Biochemist: The target is 2-C-methyl-D-erythritol 4-phosphate cytidylyltransferase from Aeromonadales.

Target sequence: MESTKIDVVLPAAGVGKRMHLNIPKQYAILGDKTVLELTVEAVFKCPLVNNIIIGISREDEYFNDLPLADNPRIIKANGGKERSDTVRLCLEHVVTPWVMVHDAARPFVHVDDLNSLCSKVGSSEVGAILACRSSDTLKQVVNGKIIKTVPRESIFRAYTPQLFKTDILKKALNHAVESNISITDDASAVELLGYSVDIVEGRADNIKLTTPEDLAMARRLLED

Starting minibinder: GLRAQIRETKRQMRAELRKFWAEEARLGEEGASGMAVMRALLRMRKRYDPLKRRLERLERELAQ

Folding the sequences together gives this model.
Amino acid sequence: MESTKIDVVLPAAGVGKRMHLNIPKQYAILGDKTVLELTVEAVFKCPLVNNIIIGISREDEYFNDLPLADNPRIIKANGGKERSDTVRLCLEHVVTPWVMVHDAARPFVHVDDLNSLCSKVGSSEVGAILACRSSDTLKQVVNGKIIKTVPRESIFRAYTPQLFKTDILKKALNHAVESNISITDDASAVELLGYSVDIVEGRADNIKLTTPEDLAMARRLLED
Amino acid sequence: GLRAQIRETKRQMRAELRKFWAEEARLGEEGASGMAVMRALLRMRKRYDPLKRRLERLERELAQ
Repeated sequence: MESTKIDVVLPAAGVGKRMHLNIPKQYAILGDKTVLELTVEAVFKCPLVNNIIIGISREDEYFNDLPLADNPRIIKANGGKERSDTVRLCLEHVVTPWVMVHDAARPFVHVDDLNSLCSKVGSSEVGAILACRSSDTLKQVVNGKIIKTVPRESIFRAYTPQLFKTDILKKALNHAVESNISITDDASAVELLGYSVDIVEGRADNIKLTTPEDLAMARRLLED
Repeated sequence: GLRAQIRETKRQMRAELRKFWAEEARLGEEGASGMAVMRALLRMRKRYDPLKRRLERLERELAQ
């Protein structure tokens, strides 16, 4: 059991777009809890999860007021300037050979998808990510005009968690920094090292709450 | 009966949430800080969390 346990990194130090009422998106409120609390709860539903390492800005004013701050399975790490810097700092606290990185603003991840992703520990060379096919036709646009319809049968939306061998993810993120390469997700850093990252197709409702409109829609769905 | 108690507990929980949502909206109109909103949430949870625990107990009893 201990050899199959997986630490989870939650980067939550972003100074990105604020939600309704000028609250950072991870602290936006959905029902009776913050988005961060809901995301932590969703992750802990997976029995293979060991600890959660949460990357928190040094200037954060919210985290210490939450019950999360007193949870012994949650490790607070310092955030960095960019998301990838926060992940790098969090990885110093990871003790498991495999790690998942999960967005703090994805509270709807389902335990079945977490279990499916974790099952890749035994079969994947380097790691895997949750992903979902687009249900919409995709268009490439330049200067306000459609130049083509993208063939979508091989195009997936990248979700999180993203699961990797811990040492490889550390190497990949350090390499991206040393090479001054901007990355958008953790998988892209691993790809730059030449690895083939697997996918695990998951539920489309594992959405990231990034805008006030996302939050409003999520609130309406929970009221049903 | 257990089902009636479950329905009443859920009603009380919804009432607490609606009071908080109204307070959140009012704080937004006043330009209040995110910390004021967080503190309002935590005050509501002092009343809400016991109801949630009661609901969980009642639902376990009904399932047996």

All structures and effects on binding here are inferred by computation, not measured.

The first round swaps L17→Y and G28→N in the binder's first helix. What happens?

Structural biologist: The rank is about the same, so the starting design remains our template. Binder L17 rests against target D32, whereas tyrosine lies against target G31 and hydrogen-bonds to its backbone. Position 28 only grazes the target either way.

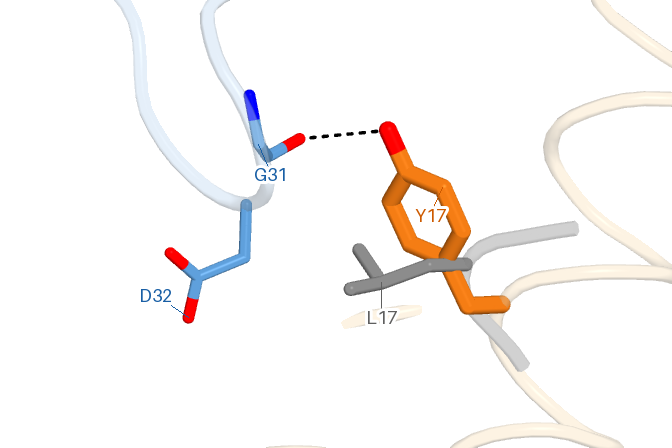
L17→Y near target G31 and D32, with the old side chain gray, the new one orange and target residues blue. The close-ups each come from a single predicted structure, whose polar contacts are dashed; some don't hold up in repeat predictions, and the text doesn't count them.

Biochemist: What about A32→D in the binder's loop, with G34→A in its second helix?

Structural biologist: Computed binding goes down sharply. Binder A34 settles against target I23 and Y62, which glycine only skims, while the new aspartate loses alanine's faint touch on target L21. The charge or the added methyl may suit this nonpolar patch poorly, but the contacts don't settle it.

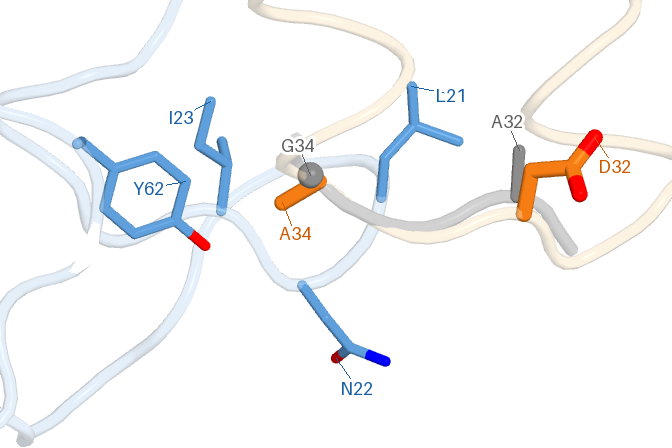
G34→A and A32→D beside target L21, N22, I23 and Y62.

Biochemist: And L27→A in the first helix with K52→P in the second?

Structural biologist: That ranks far lower, and no reliable complex emerges. In the template, L27 hardly reaches target L21, but K52 forms a salt bridge with target D32. Proline removes that charge and tends to break helices, making it the likelier cause, though the swaps aren't separated.

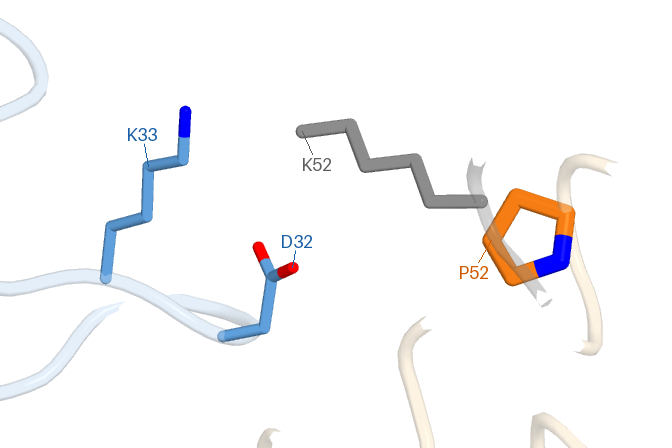
K52→P with target D32 and K33.

Biochemist: What does R45→I do alone, in the second helix?

Structural biologist: It sends computed binding far down. Binder R45 hydrogen-bonds to the backbone of target D32 and pairs with target E37. Isoleucine's side chain can do neither, which probably explains why the variant has no convincing placement.

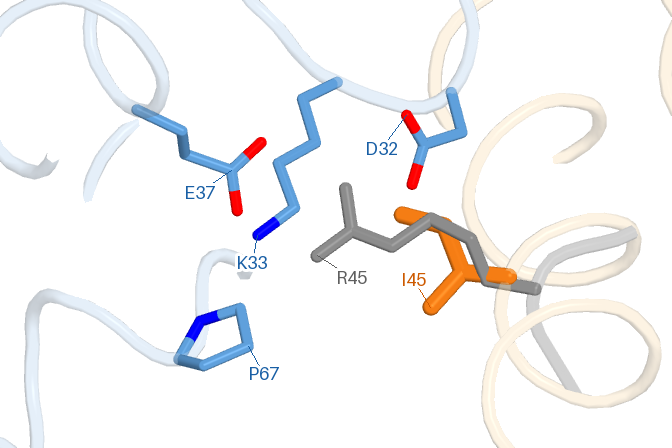
R45→I laid onto the template's pose, near target D32, K33, E37 and P67.

Biochemist: Suppose R45→V comes with G34→M?

Structural biologist: The pair ranks far lower, again without a dependable pose. Valine also lacks arginine's reach and charge. Methionine might crowd target L21, I23 and Y62, which the binder's glycine skims, but its share is unknown.

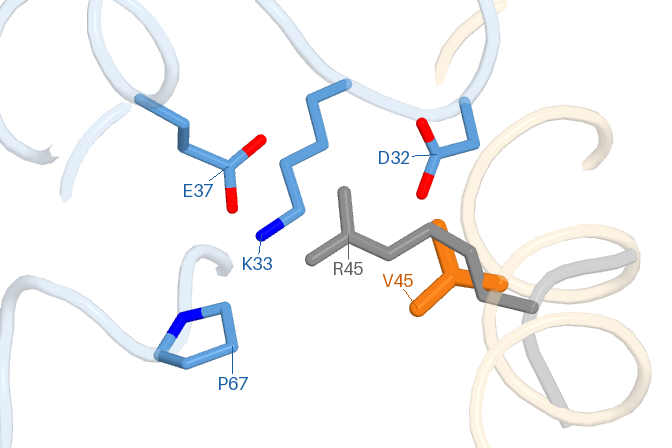
R45→V superimposed on the template's pose, with target D32, K33, E37 and P67.

Biochemist: How do M35→F and V37→L fare, early in the second helix?

Structural biologist: Computed binding goes down a long way. Binder M35 lies against target E61 and Y62, while phenylalanine only brushes them. Binder position 37 meets target L21 with either side chain. Perhaps a rigid ring fits position 35 less well than a flexible chain, although the leucine could contribute.

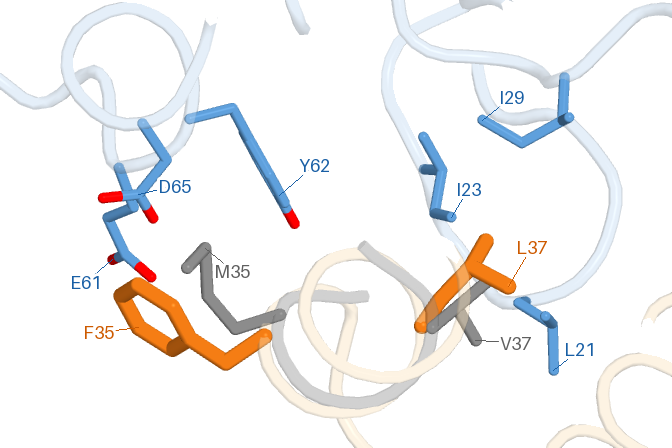
M35→F and V37→L among target L21, I23, I29, E61, Y62 and D65.

Biochemist: What about M35→K and L41→F, in the same helix?

Structural biologist: This design ranks higher and becomes the template. Binder K35 keeps methionine's contacts with target E61 and Y62, bringing positive charge near the glutamate. F41 retains leucine's contacts with target I29 and D32 and also reaches K33. Elsewhere, binder Y48 gains a hydrogen bond to target D32, while binder E24 loses its salt bridge to target R219. Matching charge and a broader ring could both help, so neither swap gets sole credit.

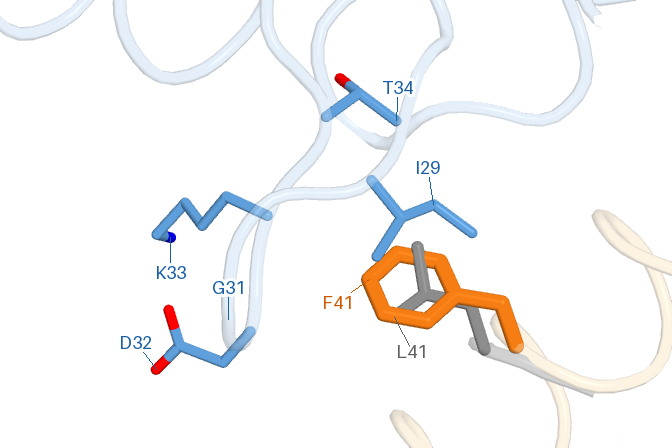
L41→F against target I29, G31, D32, K33 and T34.

Biochemist: From that template, what follows from E24→D in the first helix and F41→V?

Structural biologist: A much lower rank, with no trustworthy pose. Binder E24 leans on target L21 in the template, and F41 covers target I29, D32 and K33. Both replacements are shorter, so either may fall short of its partners.

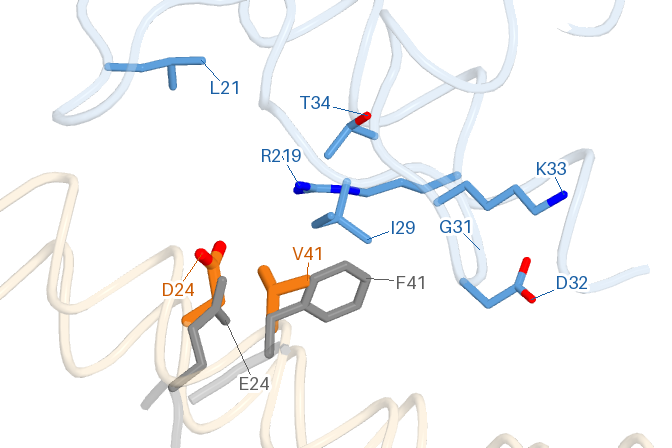
F41→V and E24→D with target residues including L21, I29, D32, K33 and R219.

Biochemist: And R45→K by itself?

Structural biologist: Computed binding holds about level, and the template keeps arginine. Here R45 pairs with target E37 while sitting near the like charge of target K33. Lysine instead makes a salt bridge and a backbone hydrogen bond with target D32. A long, positive side chain seems to serve with either acidic partner.

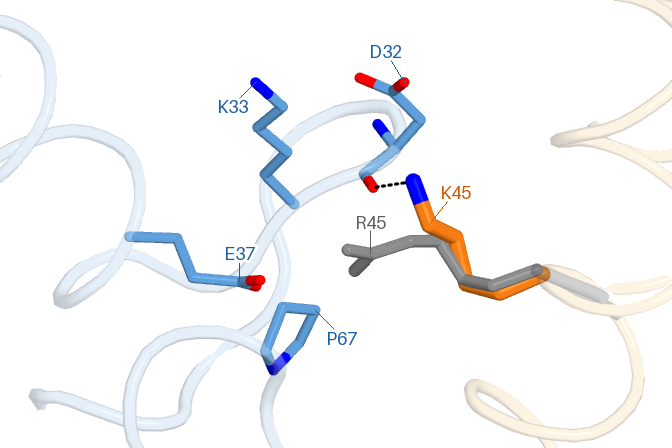
R45→K near target D32, K33, E37 and P67.

Biochemist: What happens with W21→F and E24→F in the first helix?

Structural biologist: The rank hardly moves, and neither is kept. Binder position 21 stays on target I29 and trades R219 for G31. Position 24 adds target H20 to its contact with L21. This face appears to tolerate different chemistry.

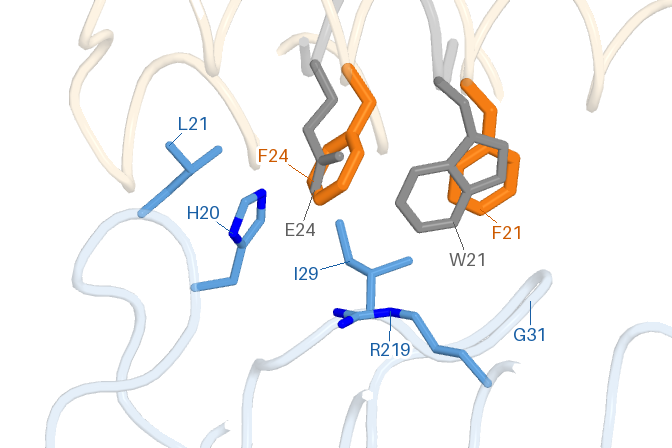
W21→F and E24→F beside target H20, L21, I29, G31 and R219.

Biochemist: How does a round with K35→A and F41→L turn out?

Structural biologist: It ranks far lower. Alanine scarcely reaches target E61 and Y62, and leucine keeps target I29 and D32 but lets go of K33. Binder Y48 also loses its hydrogen bond to target D32. Side-chain reach probably matters at one or both swapped positions.

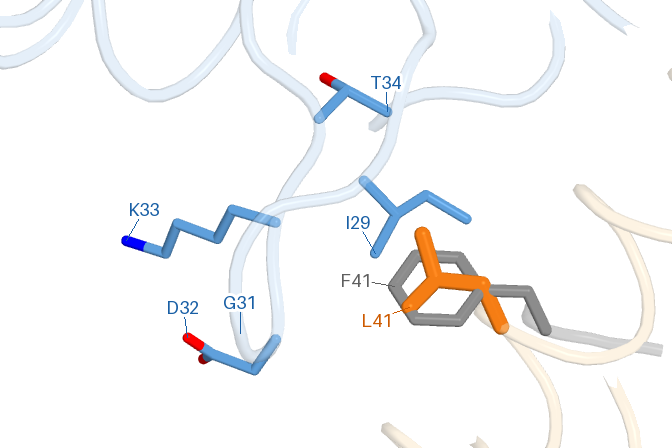
F41→L with target I29, G31, D32, K33 and T34.

Biochemist: What about M38→I, in the second helix?

Structural biologist: There is little change in computed binding, so methionine stays. Binder M38 touches target T34 and Y62. Isoleucine keeps Y62 and exchanges T34 for I29, apparently an even trade between nonpolar side chains of similar size.

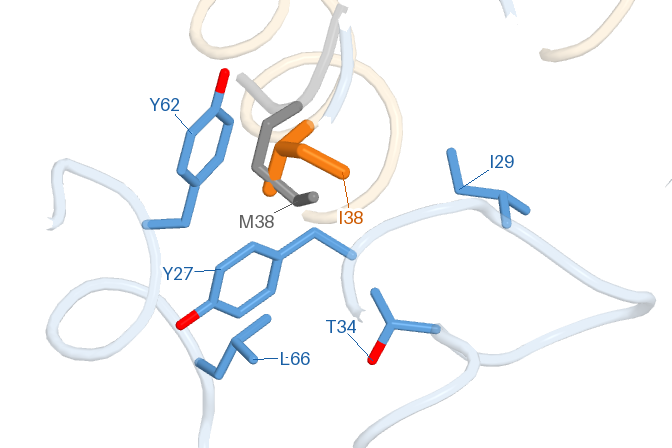
M38→I among target Y27, I29, T34, Y62 and L66.

Biochemist: And L17→Y, this time alone?

Structural biologist: It ranks alongside the template and isn't adopted. Tyrosine again moves the contact from target D32 to G31, with a backbone hydrogen bond. Binder Y48 loses its hydrogen bond to target D32, which may offset the gain.

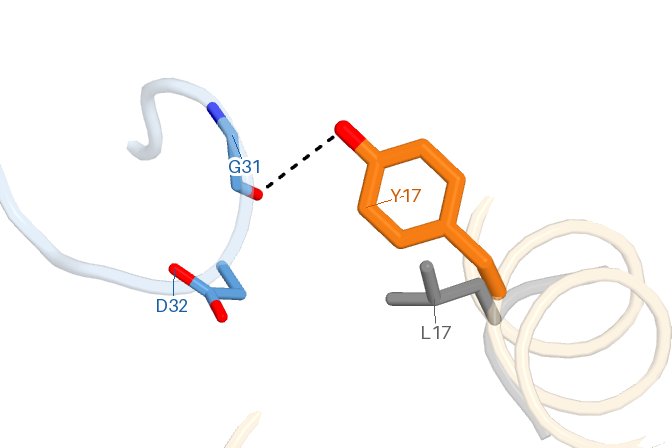
L17→Y beside target G31 and D32.

Biochemist: What does M38→W do?

Structural biologist: Computed binding goes up, and this becomes the template. Where methionine meets target T34 and Y62, tryptophan also spreads over Y27, D65 and L66 and hydrogen-bonds to D65. Its broad ring plausibly fills this largely aromatic and nonpolar patch while offering an NH to the acidic edge. Nearby, binder K35 gains a salt bridge and a backbone hydrogen bond with target E61, and binder F41 reaches target T34.

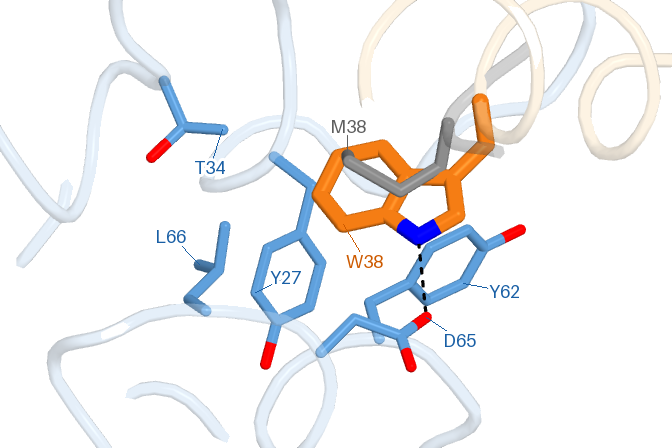
M38→W among target Y27, T34, Y62, D65 and L66.

Biochemist: How about E24→R together with R45→Y?

Structural biologist: They rank much lower. Binder E24 pairs with target R219 in this template, and arginine turns that into a meeting of like charges. Y45 hydrogen-bonds to target E37 and touches P67, but gives up the salt bridge and the bond to target D32's backbone. Binder K52 also loses its pairing with D32. Either swap could be costly, since both worsen the charge match.

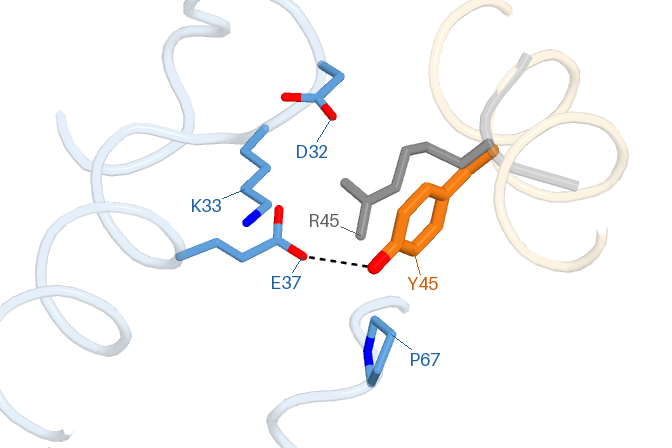
R45→Y near target D32, K33, E37 and P67.

Biochemist: And W38→Y with R45→M?

Structural biologist: Computed binding goes down steeply. Binder Y38 lies against target I23, Y27, Y62 and L66 and bonds to Y62's backbone, but loses T34 and D65. M45 only grazes target D32, with none of arginine's polar links. Given R45→I, losing the charge may be enough, so tyrosine can't be judged separately.

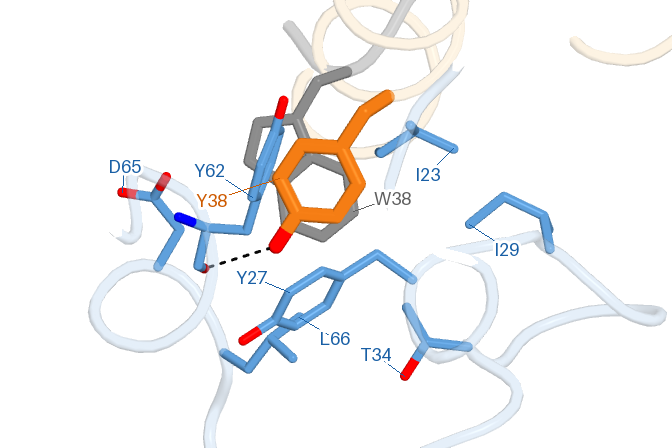
W38→Y with target I23, Y27, I29, T34, Y62, D65 and L66.

Biochemist: What comes of D49→W, further along the second helix?

Structural biologist: The rank is essentially unchanged, and the template stands. Binder D49 is only just in reach of target P67, while tryptophan rests on it and hydrogen-bonds to target D32. However, binder R45 and Y48 lose their hydrogen bonds to that aspartate, so the gains and losses may cancel.

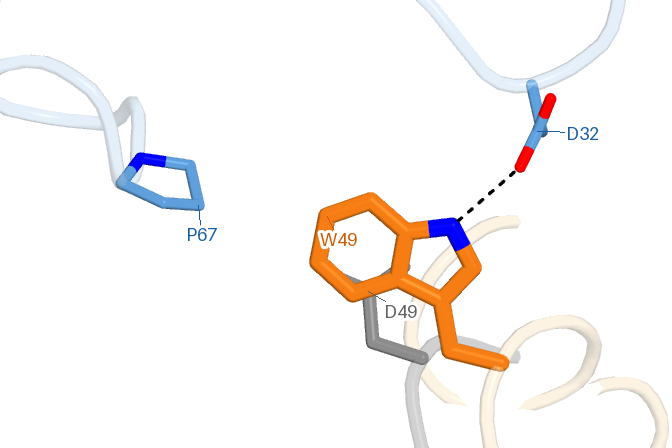
D49→W beside target D32 and P67.

Biochemist: Which design is best overall?

Structural biologist: The one carrying M35→K, L41→F and M38→W. It ranks higher than the start, and its interface is predicted with confidence.

Its sequence is: GLRAQIRETKRQMRAELRKFWAEEARLGEEGASGKAVWRAFLRMRKRYDPLKRRLERLERELAQ

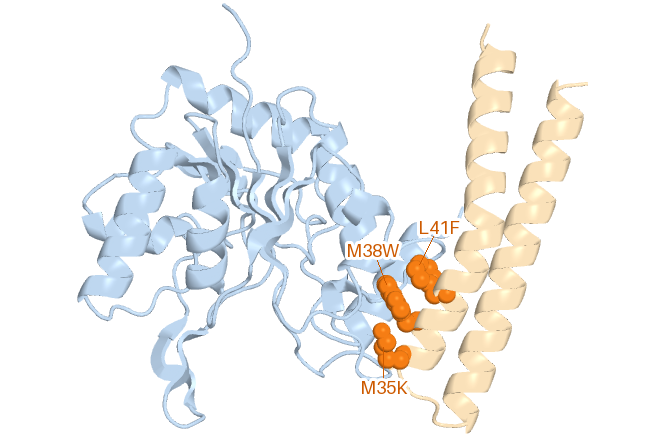
The final complex, with the target pale blue, the binder pale orange and the side chains from M35→K, M38→W and L41→F as orange spheres.

Biochemist: So what does this target want from a binder?

Structural biologist: The predictions favor a second helix with large aromatic side chains flanked by long, positive ones. Tryptophan at binder position 38 is the clearest gain, covering target Y27, T34, Y62 and L66 and bonding to D65. Lysine at 35, facing target E61, and phenylalanine at 41, over target I29 and D32 to T34, are favored as a pair. Position 45 calls for arginine or lysine near target D32 and E37, with binder Y48 and K52 also engaging D32. The first helix adds F20 against target I29, and tolerates tyrosine at 17 or paired phenylalanines at 21 and 24.

The predictions argue most consistently against an uncharged residue at 45. From combined swaps, they also caution against alanine or phenylalanine at 35, a smaller side chain at 41, proline at 52, arginine at 24 facing target R219, and A32→D with G34→A. An added hydrogen bond need not raise computed binding when existing ones give way.